# Shaping a minibinder against phage tail protein X

The target is phage tail protein X from Alphaproteobacteria, or possibly one domain of it. Its binding site combines helices and loops with the tail end of the chain.

Target sequence: MDSVRAIEGDTLDALIWRARGLGPVDLPAVLAANPGLAALGPVLPKGTPVRLPDTPTPAAKVRDTLNLWD

Starting binder, 92 residues: SGAARRYARELIEIARNSETYSEEFIERMREAFRKLIEAISSYPRIARILAKNAEGFIEFARRNSGRRISSGIVIWLEVFLKEIVEAVERAQ

Binder helix 4 runs across the site, helix 3 meets the loop around target Pro42, and helix 1 meets target Trp69 and Asp70 in the tail. All structures and binding changes here are computational predictions, not observations. Each mutant is made from, and compared with, the working design, meaning the best binder so far. Residues belong to the binder unless marked as the target's.

## The target's tail and the face of helix 4

Arg16 forms a salt bridge with target Asp70, and Lys52 grazes target Ala39 and Leu40. How does Arg16Pro/Lys52Glu affect complex formation?

Complex formation is predicted to be strongly disfavoured. Neither new residue keeps a steady contact. Proline lacks a backbone NH, so it may distort helix 1 as well as removing the bridge.

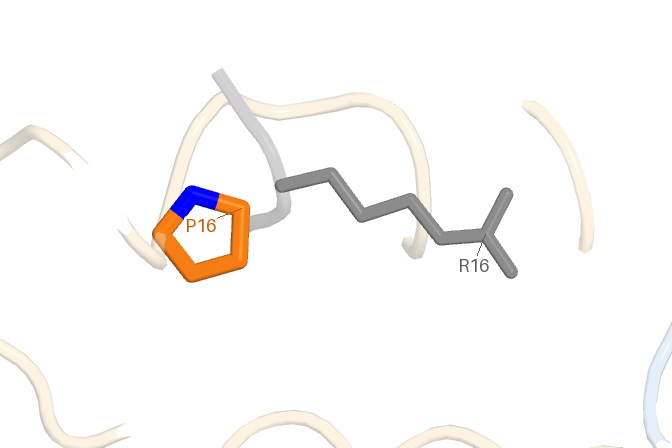
Arg16Pro, with the old binder laid onto the new pose, the old side chain gray and the new orange; target residues, otherwise blue, are too distant to draw. Here and below, any dashes link polar atoms that lie close in one sampled model; the text counts only contacts that most of the models share.

Trp76 hydrogen-bonds to the backbone of target Ala38 and rests against target Ala38, Gly41 and Pro42. Lys82 lies against target Leu68 and Trp69. Is Trp76Val/Lys82Phe harmful or helpful?

Harmful, by prediction. Phe82 keeps the same partners, while Val76 meets target Leu12, Leu27 and Pro42 but loses the hydrogen bond. A new bond from Ser70 to target Asp13 apparently cannot make up for the missing indole ring.

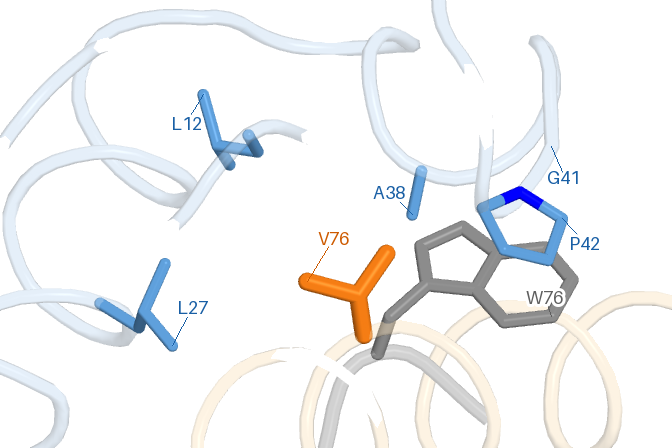
Trp76Val among target Leu12, Leu27, Ala38, Gly41 and Pro42.

Leu81 only brushes target Trp69. Does Leu81Lys leave binding unchanged?

No, predicted binding falls sharply, and no reliable bound arrangement emerges. So light a contact hardly explains this; perhaps leucine supports the binder's hydrophobic core, where a charge would be costly.

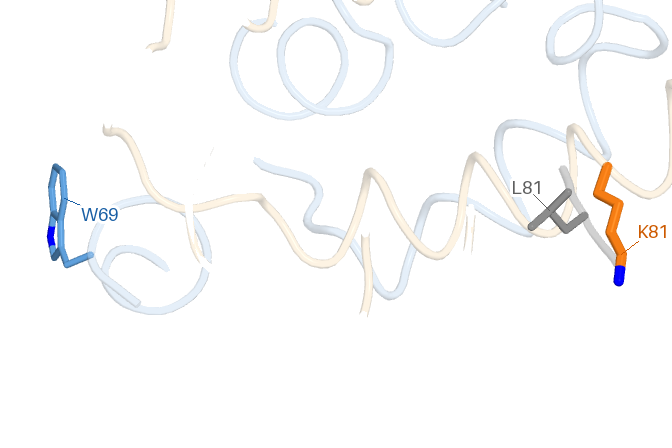
Leu81Lys beside target Trp69.

Arg16 pairs with target Asp70, and Ile75 covers target Pro24, Leu27 and Pro28. Glu78 leans on target Trp69 and hydrogen-bonds to it through its own backbone. Is it true that Arg16Pro/Ile75Val/Glu78Asn would impair recognition?

True, recognition is predicted to suffer greatly. The salt bridge disappears, Val75 trades target Pro24 for Leu66, and Asn78 hydrogen-bonds to target Trp69 without packing against it. Both the helical proline and the reduced packing may contribute.

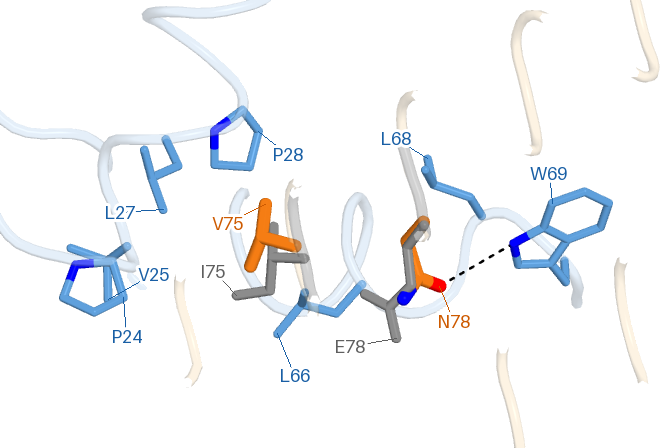
Ile75Val/Glu78Asn with target Pro24, Leu27, Pro28, Leu66 and Trp69.

Ser71 skims target Pro24, Arg16 bridges to target Asp70, and Lys82 contacts target Leu68 and Trp69. Would the binder bind better or worse after Arg16Asn/Ser71Phe/Lys82Tyr?

Neither: predicted binding is similar, and the starting binder remains the working design. Asn16 loses the bridge, Phe71 settles against target Pro24 and Leu66, and Tyr82 keeps lysine's partners. Either the bridge matters little or the added packing offsets its loss.

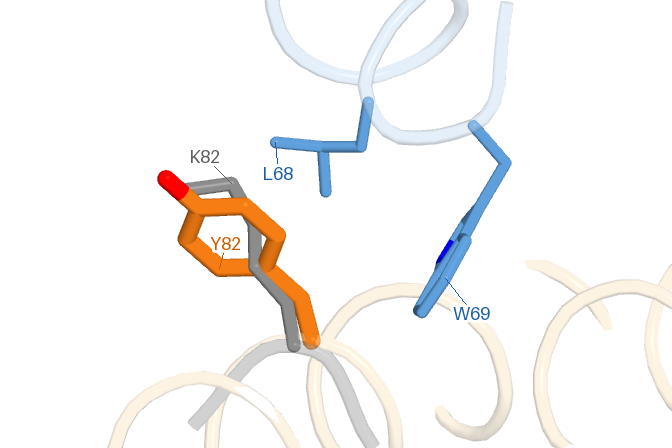
Lys82Tyr beside target Leu68 and Trp69.

Gly72 lightly touches target Asp13, Pro24 and Leu27, Ile73 meets target Thr11, and Trp76 spans target Ala38, Gly41 and Pro42. Does Gly72Arg/Ile73His/Trp76Ile make the binder stickier?

No, it is predicted to be far less sticky and cannot be placed with confidence. Arginine may crowd the space beside glycine, while isoleucine cannot supply tryptophan's side-chain hydrogen bond.

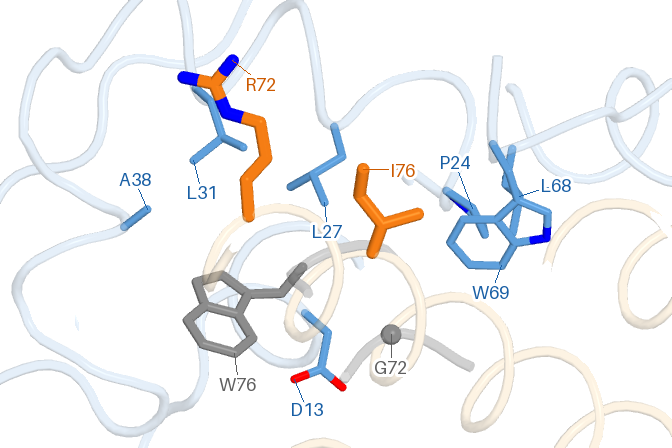
Gly72Arg/Trp76Ile with target Asp13, Pro24, Leu27, Leu31 and Ala38.

Ala4 has no steady target contact, while Glu78 holds target Trp69 through packing and a backbone hydrogen bond. What does Ala4Val/Glu78Lys do to complex formation?

Complex formation is predicted to be favoured, and both mutations enter the working design. Lys78 keeps those interactions and adds a hydrogen bond to the backbone of target Leu66, although Ile75 leaves target Pro28. Lysine can donate to a carbonyl, as glutamate cannot, and may better suit the acidic end of the target's chain. Val4 makes no steady contact, but an indirect contribution remains possible.

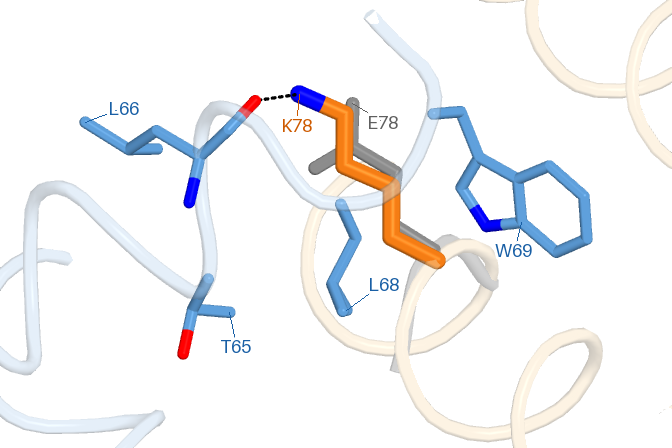
Glu78Lys with target Thr65, Leu66, Leu68 and Trp69.

Val79 sits against target Leu31, Glu83 grazes target Ala38 and Ala39, and Arg16 pairs with target Asp70. Does Arg16Tyr/Val79Glu/Glu83Leu help or harm the complex?

It is predicted to harm it severely. Glu79 lies against target Pro28 and Leu31, a nonpolar patch that probably suits a carboxylate poorly. The salt bridge goes, as do the hydrogen bonds from Arg9 and Lys78 to the target's tail.

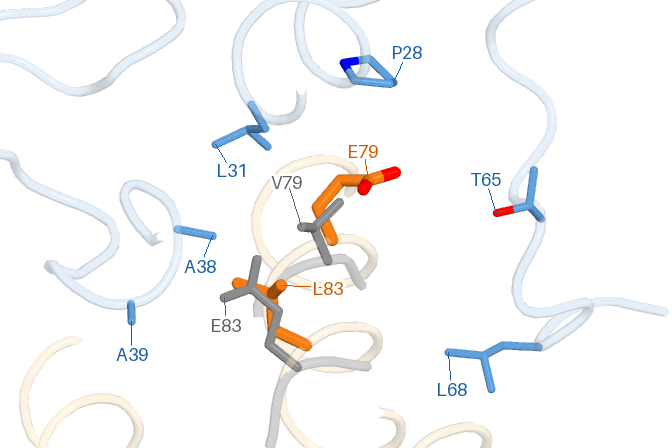
Val79Glu/Glu83Leu with target Pro28, Leu31, Ala38 and Ala39.

## Helix 3 and the loop around target Pro42

Phe60 covers target Thr11 and Val43, and Gly72 skims target Asp13, Pro24 and Leu27. Is binding unchanged by Phe60Ala/Gly72Ser?

No, computed binding drops steeply, leaving no dependable pose. Alanine may be too short to cover the patch, and even serine may crowd position 72; the effects cannot be separated.

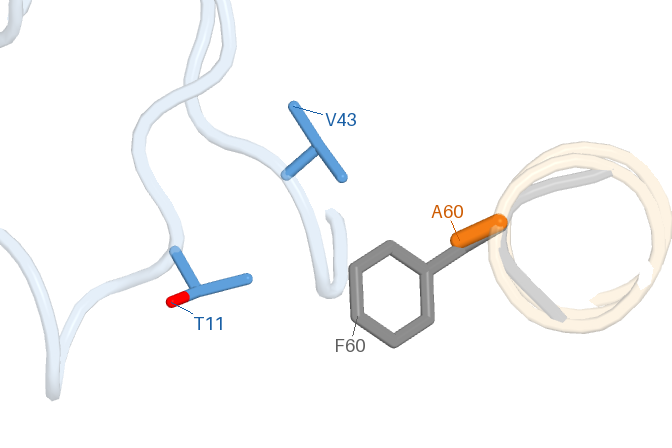
Phe60Ala, laid onto the earlier design's pose, beside target Thr11 and Val43.

Ile49 has only a glancing contact with target Ala39, as does Phe57 with target Pro42. Ile49Ser/Phe57Arg would impair recognition: true or false?

True, and the predicted loss is large. Arg57 packs against target Pro42 and other packing appears nearby, but Ser49 loses touch and Asn53 loses its hydrogen bond to target Gly41. Replacing hydrophobic residues with polar ones may undermine the support for helix 3.

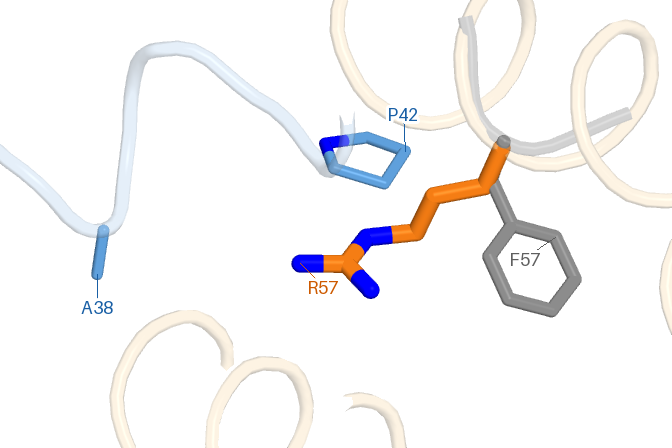
Phe57Arg with target Ala38 and Pro42.

Asn53 hydrogen-bonds to the backbone of target Ala39 and Gly41. Would binding be better or worse after Asn53Ala?

Better, by prediction, and Ala53 joins the working design. It only brushes target Ala39, Gly41 and Pro42, but Phe57 now rests on target Pro42 and Ile75 regains target Pro28. A small, helix-favouring residue may let the surfaces settle together, outweighing hydrogen bonds that must compete with water.

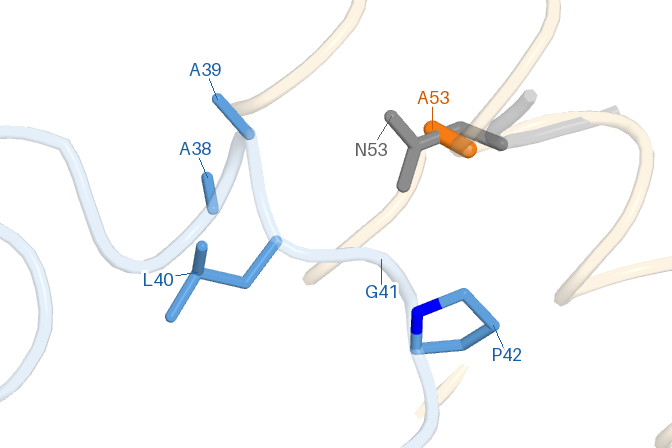
Asn53Ala beside target Ala38 through Pro42.

Ala53 lightly touches that loop, Leu81 now lies against target Trp69, and Lys82 against target Leu68. Is the binder stickier with Ala53His/Leu81Tyr/Lys82Trp?

No, it is expected to be much less sticky, with no trustworthy bound structure. Every replacement adds bulk. Crowding by His53 would fit alanine's advantage there, but either of the other rings could be responsible.

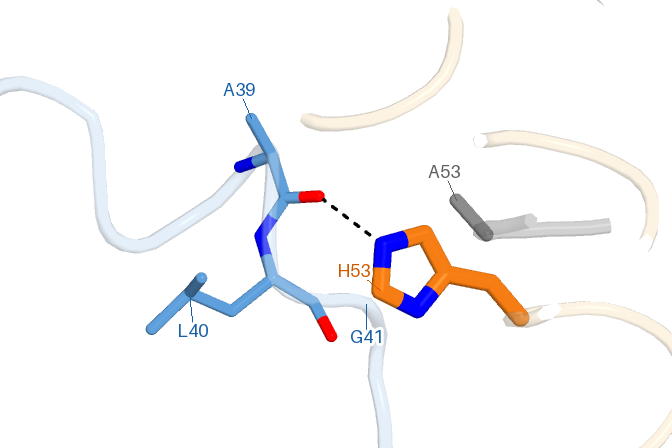
Ala53His with target Ala39, Leu40 and Gly41.

## Around target Trp69 and across the site

Ala8 and Arg9 flank target Trp69, with Arg9 also hydrogen-bonding to its backbone, while Gly56 grazes target Pro42. What happens to complex formation with Ala8Met/Arg9Ala/Gly56Phe?

It is predicted to be heavily disfavoured, and the binder's placement becomes uncertain. Methionine and phenylalanine may obstruct close approaches to the target, while alanine lacks arginine's reach.

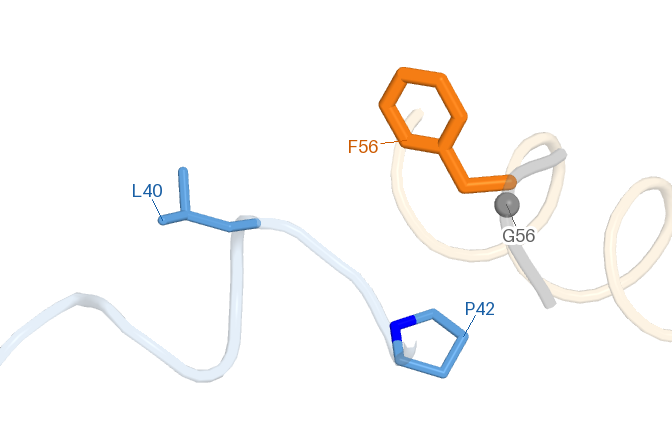
Gly56Phe beside target Leu40 and Pro42.

Arg5 brushes target Trp69, Ile12 packs against it, and Phe60 covers target Thr11 and Val43. Is Arg5Lys/Ile12Val/Phe60Leu harmful or helpful?

It is predicted to be helpful, and all three mutations are carried forward. Each new residue keeps its predecessor's partners, while Ile75 slips off target Pro28, so the contacts do not explain the gain. Slightly smaller side chains of similar chemistry may simply fit more comfortably.

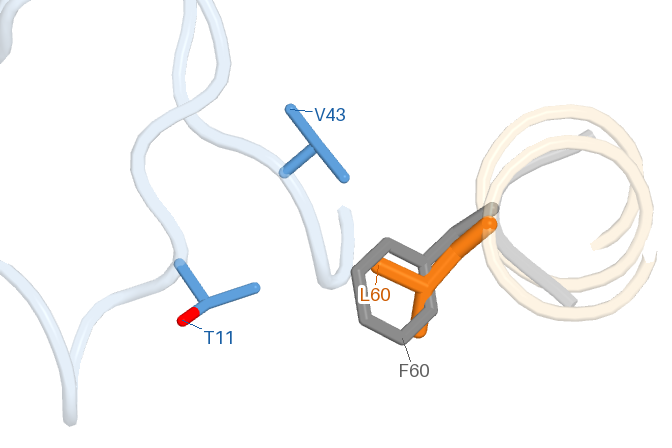
Phe60Leu beside target Thr11 and Val43.

Lys78 hydrogen-bonds to the backbone of target Leu66 and holds target Trp69 by packing and a backbone bond. Does Lys78Pro leave binding as it is?

No, modelled binding goes down markedly. Pro78 merely skims target Leu66 and Leu68, Arg9 and Val12 stop packing against target Trp69, and Arg16 loses its bridge. Despite some new packing elsewhere, proline probably disturbs helix 4 and unseats the target's tail.

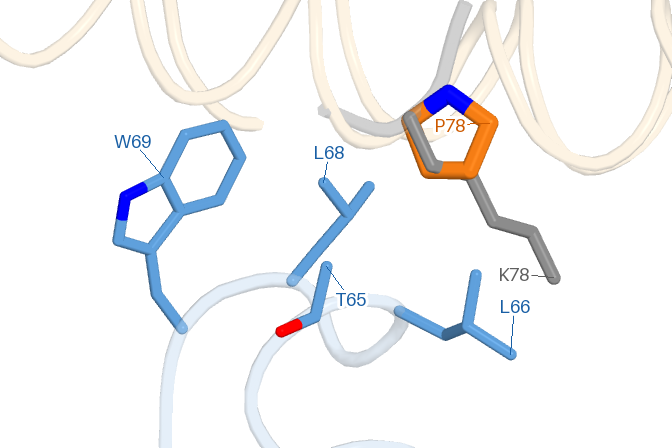
Lys78Pro with target Thr65, Leu66, Leu68 and Trp69.

Ala8 touches target Trp69, Lys78 bonds to target Leu66 and Trp69, and Val79 meets target Leu31. Is it true that Ala8Leu/Lys78Trp/Val79Tyr would impair recognition?

True, predicted recognition is far poorer. Tyr79 reaches target Pro28 and Leu31, but Leu8 and Trp78 make no lasting contact, Leu81 leaves target Trp69, and the salt bridge breaks. The added bulk plausibly displaces the target's tail.

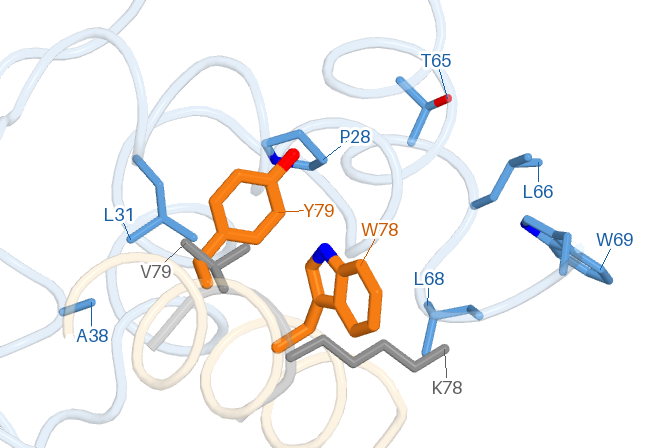
Lys78Trp/Val79Tyr with target Pro28, Leu31, Leu66 and Trp69.

## The whole interface

The best design carries Ala4Val/Arg5Lys/Ile12Val/Asn53Ala/Phe60Leu/Glu78Lys. It is predicted to bind far better than the starting binder, with a confidently modelled interface.

Final sequence: SGAVKRYARELVEIARNSETYSEEFIERMREAFRKLIEAISSYPRIARILAKAAEGFIELARRNSGRRISSGIVIWLKVFLKEIVEAVERAQ

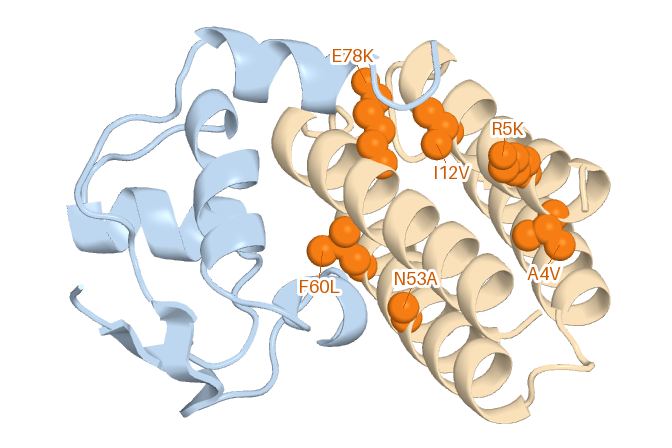
The final complex, with the target pale blue, the binder pale orange and side chains that differ from the start as orange spheres.

The predictions favour a snug cradle for target Trp69, built from small Ala8, aliphatic Val12 and Leu81, and long, hydrogen-bonding Arg9 and Lys78. Arg16 adds a salt bridge that may be replaceable, and position 82 appears to accept lysine or tyrosine beside target Leu68.

Elsewhere they favour mostly nonpolar coverage: Leu60 and Ile73 at target Thr11, Ile75 at target Pro24 and Leu27, Val79 at target Leu31, and aromatic Phe57, Trp76 and Phe80 along target Ala38 to Pro42. Alanine is preferred at 53, and glycine is the safer choice at 56 and 72, although many of these preferences rest on combined mutations.

The clearest things to avoid are lysine at 81 and proline at 78, each tested alone. The combined mutants also argue against proline at 16, charge at 57 or 79, heavy trimming at 60 or 76, and extra bulk where the binder closes around the target's loop and tail.